Researcher: A tryptophan on a target loop is the landmark of this site, on a bacterial hydroxymethylpyrimidine kinase/phosphomethylpyrimidine kinase. The binder is a nanobody, numbered sequentially rather than by an antibody scheme.

The target sequence is: MRGPPVALTVAGSDSGGGAGVQADLKTFAAFGVFGTSVLTALTAQNTTGVSGVHVVPPSFVVQQAEAVLEDLPVGAVKTGMLATADIVAAVAGLAEGGRLPNLVVDPVMVSSTGDRLLDAGAVGRYLTGLFPHSRVITPNLREAQVLLGRELWTLDDVRAAAEDLFDTGPEVVVVKGGHPTADCPDEAVDVWFDGSELHELRAPRLLTTNDHGTGCTFASAVAARLAHGDDVPGALAAAKAYVARAMAASSGWRLGRGHGPLDHSC

The starting nanobody is: QVQLVESGGGLVQAGGSLRLSCAASGFTSDFAAMAWFRRAPGKEREFVAAINLETGATFYTDSVKGRFTISRDHAKNTVSLQMNSLRPEDTAVYYCATRLRQTGQIYWGQGTRVTVSA

In silico complex, binder last:
Amino acid sequence: MRGPPVALTVAGSDSGGGAGVQADLKTFAAFGVFGTSVLTALTAQNTTGVSGVHVVPPSFVVQQAEAVLEDLPVGAVKTGMLATADIVAAVAGLAEGGRLPNLVVDPVMVSSTGDRLLDAGAVGRYLTGLFPHSRVITPNLREAQVLLGRELWTLDDVRAAAEDLFDTGPEVVVVKGGHPTADCPDEAVDVWFDGSELHELRAPRLLTTNDHGTGCTFASAVAARLAHGDDVPGALAAAKAYVARAMAASSGWRLGRGHGPLDHSC
Amino acid sequence: QVQLVESGGGLVQAGGSLRLSCAASGFTSDFAAMAWFRRAPGKEREFVAAINLETGATFYTDSVKGRFTISRDHAKNTVSLQMNSLRPEDTAVYYCATRLRQTGQIYWGQGTRVTVSA
């Protein structure tokens, strides 16, 4: 007899509780997954912004990961904010060693307040180090543009970008908000590429500013479903639906003065 | 919420010029880029020009390169499209667009009509 599925998040701490490992662990719990975490950085953060960041040394990121992996049967891993190129490289080393099963990479590059977190050295570490060992990557349009060094204004641009990102090794490339010219005001449209076709993920578009943590929640929900043994298309659909439900449930909340969080008790 | 208001459209003869403006409000510090798209009668909306707000880099579709110039006024949160040497095939509804910094999501204005007569 074995316990629940186990998932690991490797990400930063959001002291405001709406994103980061906090959102990831709440998401794992909502899916009946036992969540574990590796902290890459501590942010002094609330709904209006980030006032400070303490980066964890790369050797201690690895030490946390080894403590979890030695003792717990991790079935899926999600990465979020990795803070520095050196931490990206350290995580890529674990992945190269086969230590990170069902790896879902959310290549976070901009803080919740819009601060740039990624330099050119970190881009290369994602492309050549981490993505080759990933099962799913989940960039948004901005992140896809940064990763590839080009603007993505049309669906044809996004298709070409997804193909180039797929060629780095992931089984599936998700581009969040990746239908840039979609004339569907009532729907939020993401795309994903499986190596042959570009597919769509749709959910109702919600008019709310309580959207803090949606990226983190999507990626950790994918990891949670992979930990349960779902295939990738099923995991993506479940994650999209969950984010929509959690955001709808929190849409009326007045929690903080900025972008409020999702409701993981939905 | 993001609001984009276009102005400057109208009727012009082939070879003429027009200048479109777009005023932006709502979460403007979150913008990564501003752009112009157009929709000709019976056609899909297509990209025309963009300006990256961090770098100032500009991008143009091939059919307008050398004739159209996109520019930004930082103080007013406005972007303009100077359209020179206009052709009848430039006839379209022109839409201002912005791209959010964090997500790359695009928001659209309501559009302004440009008609280029032969």

How do they meet?

Modeller: The structures are computed, and each change in binding reflects how a prediction model rates that variant's interface, with nothing measured. The tryptophan is target W153, surrounded by binder A33, A35, F37, F47, A50, R99 and I106. The binder's CDR2 lies by target E151, while its CDR3 reaches the target's helical L141, R142 and Q145.

Researcher: In CDR2, binder F59 rests against target E151. What does F59E do?

Modeller: It makes a poorer predicted binder than the start, which remains the current lead. No reliable pose emerges, but placing one carboxylate beside another probably causes repulsion.

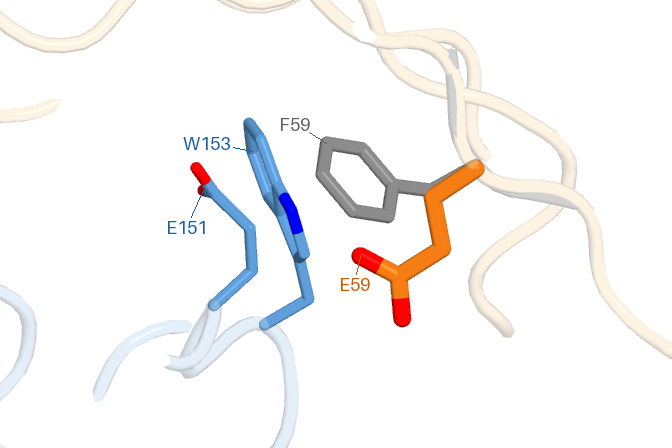
Binder F59E laid onto the earlier pose near target E151 and W153, with the old side chain gray, the new one orange and target residues blue. These views use one predicted model apiece and draw its polar contacts as dashes; the text follows the consensus of the predictions, so the two can differ.

Researcher: Binder A50, also in CDR2, touches target W153. How does A50L fare?

Modeller: This variant comes out behind in the prediction and is dropped. Its placement is uncertain, though leucine may need more room than there is beside the indole ring.

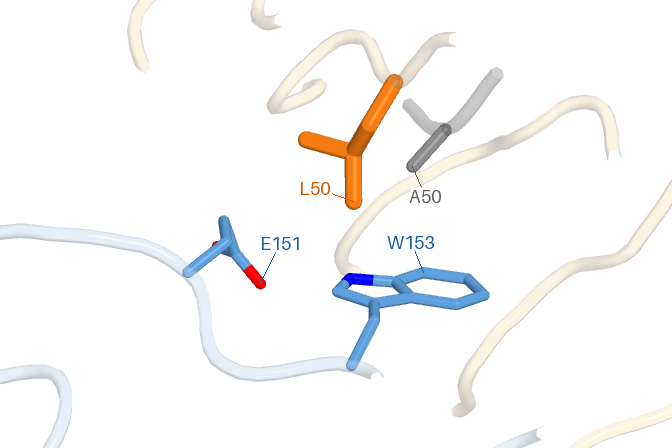
Binder A50L with target E151 and W153.

Researcher: In CDR3, binder G104 only grazes target L141 and R142. What about G104W?

Modeller: That is a far better predicted binder, and it becomes the current lead. W104 lies against target L141, R142, Q145 and H179, so its broad ring plausibly covers a surface that glycine leaves bare.

The pose also shifts. Binder I106 and W108 gain contact with target A182, while I106 leaves target P180. Binder R39 loses its salt bridge to target D183, and binder T103 its backbone hydrogen bond to target L141. The new packing apparently outweighs those losses.

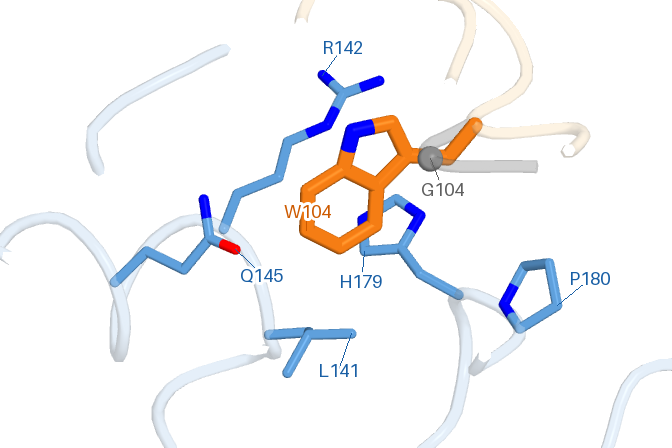
Binder G104W, with the old binder laid onto the new pose, beside target L141, R142, Q145, H179 and P180.

Researcher: Nearby, binder Q102 hydrogen-bonds through its backbone to target R142. What happens with Q102E?

Modeller: The prediction puts it about level with the current lead, so Q102 stays. E102 only brushes R142 and forms no salt bridge, which may be why the opposite charge brings no benefit.

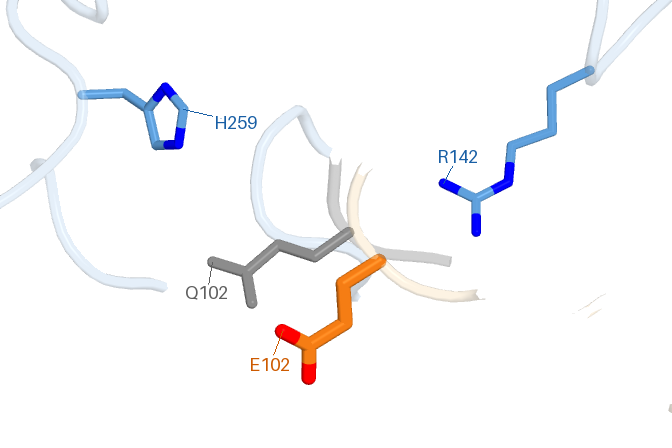
Binder Q102E with target R142 and H259.

Researcher: In CDR1, binder M34 has only marginal contact with target W153. And M34T?

Modeller: It comes out ahead in the prediction and joins G104W in the current lead. T34 is just as peripheral to W153, but binder R99 gains a hydrogen bond to the backbone of target P180. The threonine's own contacts don't explain the gain; it may act indirectly, by adjusting how the loops sit.

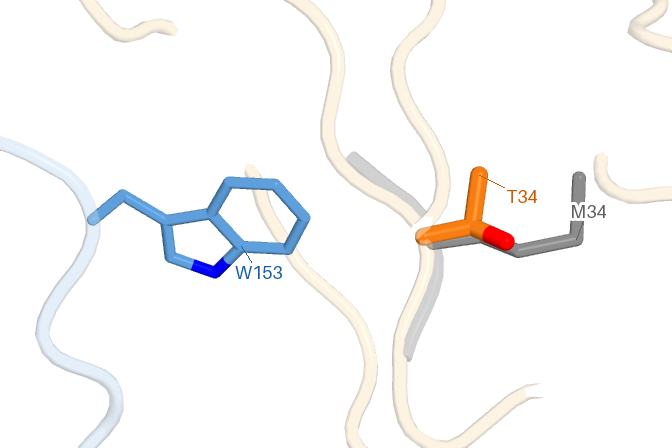
Binder M34T with target W153.

Researcher: Binder W104 sits against target L141, R142, Q145 and H179. With T34 in place, what does the reversion W104G do?

Modeller: It gives a far poorer predicted binder, so tryptophan stays. Glycine merely skims target H179 and P180, supporting the idea that the ring's packing matters in this background too.

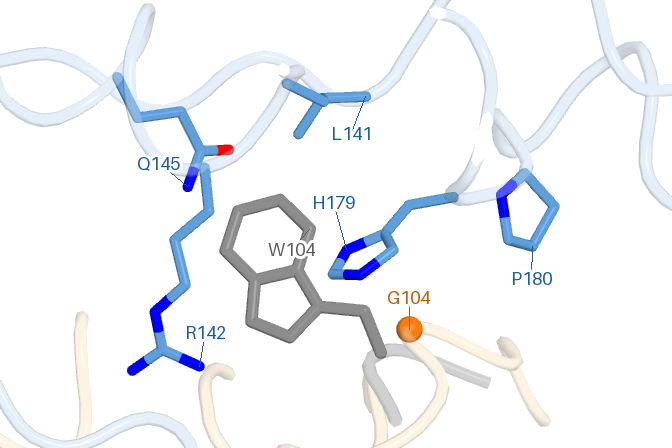
Binder W104G with target L141, R142, Q145, H179 and P180.

Researcher: In the current lead, binder A50 contacts target E151. How does A50M compare?

Modeller: It falls far behind in the prediction, with no dependable binding arrangement. Methionine is flexible, but probably still too long for the space alanine occupies.

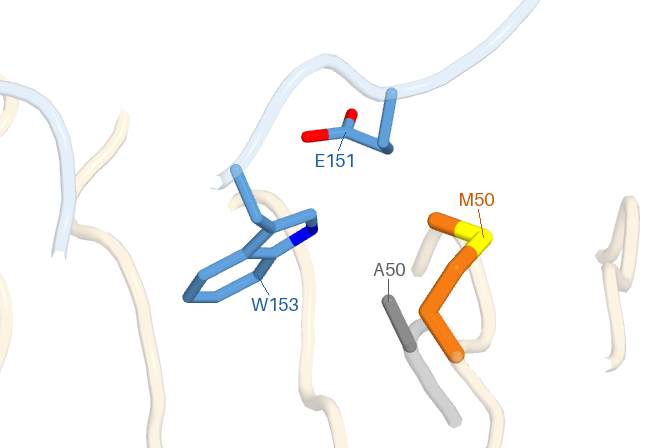
Binder A50M with target E151 and W153.

Researcher: And A50F, replacing that same contact with target E151 by an aromatic ring?

Modeller: The variant is a much poorer predicted binder than the current lead and cannot be placed with confidence. Alanine stays. Leucine, methionine and phenylalanine differ in shape, yet all lose ground, which suggests a size limit.

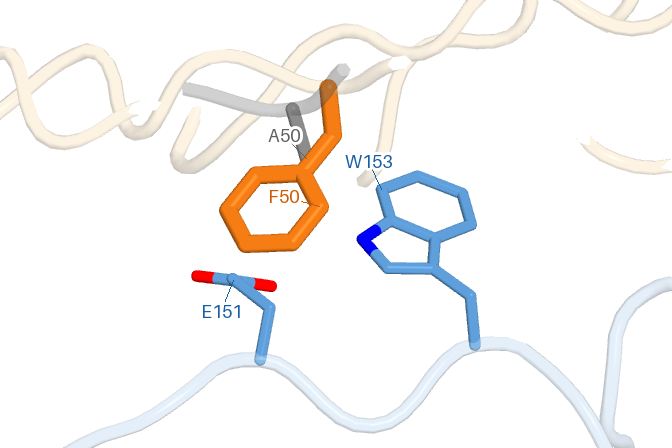
Binder A50F with target E151 and W153.

Researcher: Binder W104 has the positively charged R142 among its target partners, alongside L141, Q145 and H179. What comes of W104D?

Modeller: It comes out far behind in the prediction and is discarded. There is no trustworthy pose to inspect, but a short, charged aspartate presumably cannot replace the ring's broad surface, whatever its attraction to arginine.

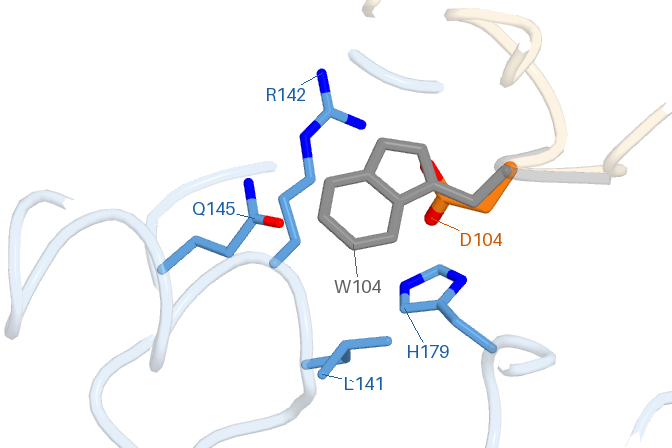
Binder W104D laid onto the earlier pose, with target L141, R142, Q145 and H179.

Researcher: Further along CDR3, binder I106 nestles against target W153, T181 and A182. What does I106V change?

Modeller: Valine makes a poorer predicted binder, so isoleucine is kept. V106 still touches W153 and A182 but no longer reaches T181. Binder F37 also loses target A182, and binder R99 loses its bond to the target P180 backbone. A new hydrogen bond from binder Q102 to target H259 apparently doesn't compensate. Removing one carbon seems to loosen the fit along this target loop.

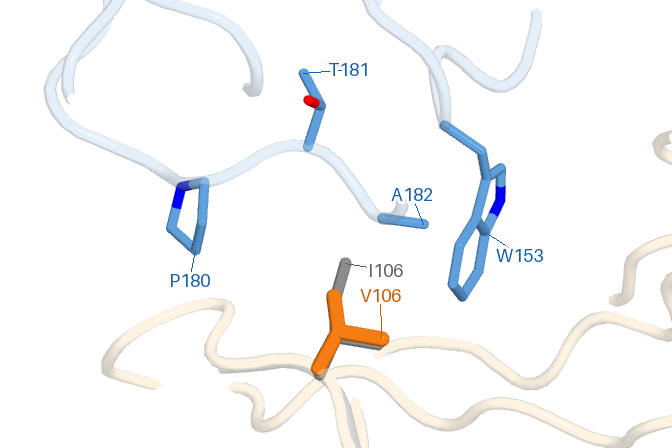
Binder I106V with target W153, P180, T181 and A182.

Researcher: Binder F59 now leans on target R150 and E151. How does F59K fare?

Modeller: It is a better predicted binder and becomes the current lead, retaining G104W and M34T. K59 keeps contact with E151, hydrogen-bonds to its backbone and forms a salt bridge with target D157. Binder N52 also gains contact with E151, though binder R99's bond to target P180 goes. Charge complementarity is the likely reason, and it fits glutamate's opposite effect at this position.

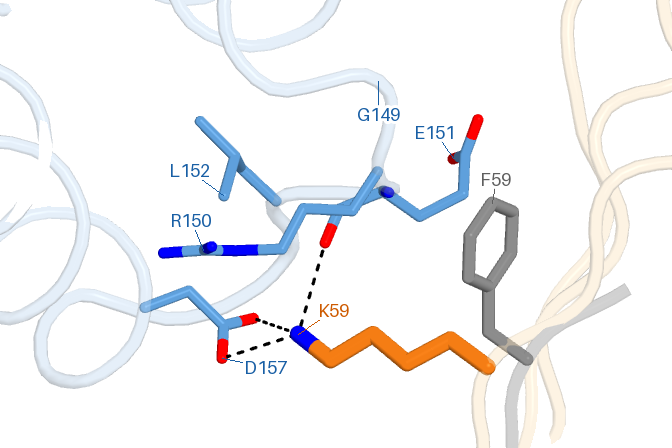
Binder F59K with target G149, R150, E151, L152 and D157.

Researcher: In CDR1, binder A33 just reaches target E151 and W153. What about A33V?

Modeller: That substitution lands far behind the current lead in the prediction and is not kept. No clear pose results, so the cause is uncertain, but valine's branch may crowd the target or neighbouring binder residues. Light contact need not mean spare room.

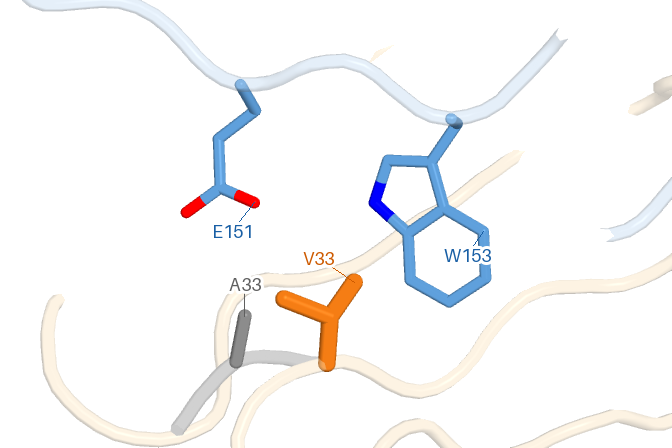
Binder A33V with target E151 and W153.

Researcher: W104Q puts a neutral amide where the binder's ring meets target L141, R142, Q145 and H179. What follows?

Modeller: A far poorer predicted binder, so W104 remains. Glutamine touches R142 and H179 and hydrogen-bonds to Q145, but loses L141. Binder A50, N52 and K59 also stop packing against target E151, while binder A33 starts to. Together with glycine and aspartate, this suggests that the patch favors a large hydrophobic surface that a hydrogen bond cannot replace.

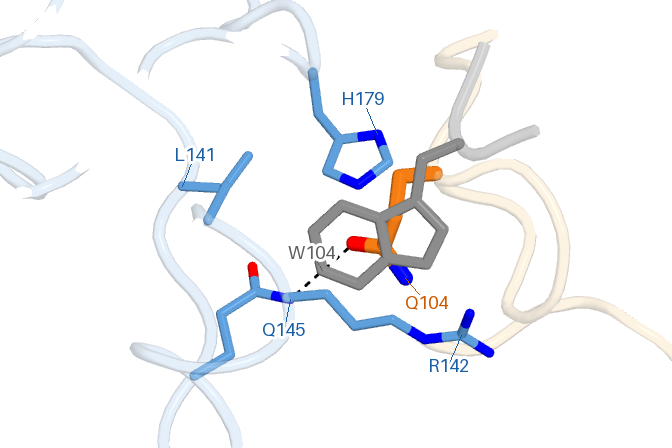
Binder W104Q with target L141, R142, Q145 and H179.

Researcher: In CDR3, binder R99 lies along target W153 and hydrogen-bonds to the backbone of target L152. What does R99D do?

Modeller: In the prediction it comes out far behind, without a credible pose, and arginine stays. Aspartate probably lacks both the reach to cover W153 and the donor for that bond, and it may repel target E151.

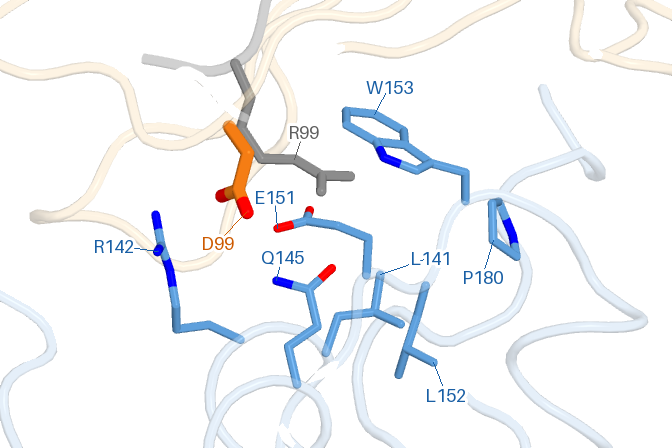
Binder R99D with target L141, R142, Q145, E151, L152, W153 and P180.

Researcher: Which design is best overall?

Modeller: The one carrying M34T, F59K and G104W. It is a far better predicted binder than the start, with a confidently modelled interface.

Its sequence is: QVQLVESGGGLVQAGGSLRLSCAASGFTSDFAATAWFRRAPGKEREFVAAINLETGATKYTDSVKGRFTISRDHAKNTVSLQMNSLRPEDTAVYYCATRLRQTWQIYWGQGTRVTVSA

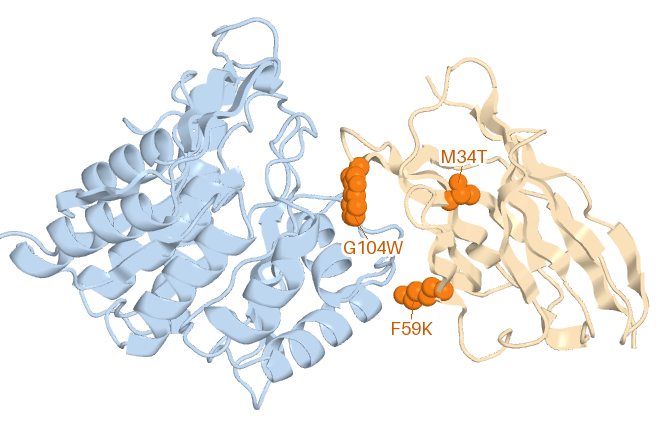
The whole final complex, with the target pale blue, the binder pale orange and the substituted side chains T34, K59 and W104 as orange spheres.

Researcher: So what does this target want from a binder?

Modeller: The predictions favor enclosing target W153 with binder A35, F37, F47, A50, R99 and I106, although the first three are not varied here. Binder 99 suits a long hydrogen-bond donor like arginine, and 106 suits isoleucine, which also reaches target T181 and A182.

On either side, they favor a large aromatic at binder 104, covering target L141, R142, Q145 and H179, and lysine at binder 59, facing target E151 and D157. Threonine at binder 34 helps for less clear reasons.

They disfavor anything tried that is bulkier than alanine at binder 33 or 50, acidic residues at 59, 99 or 104, and smaller side chains at 104 or 106.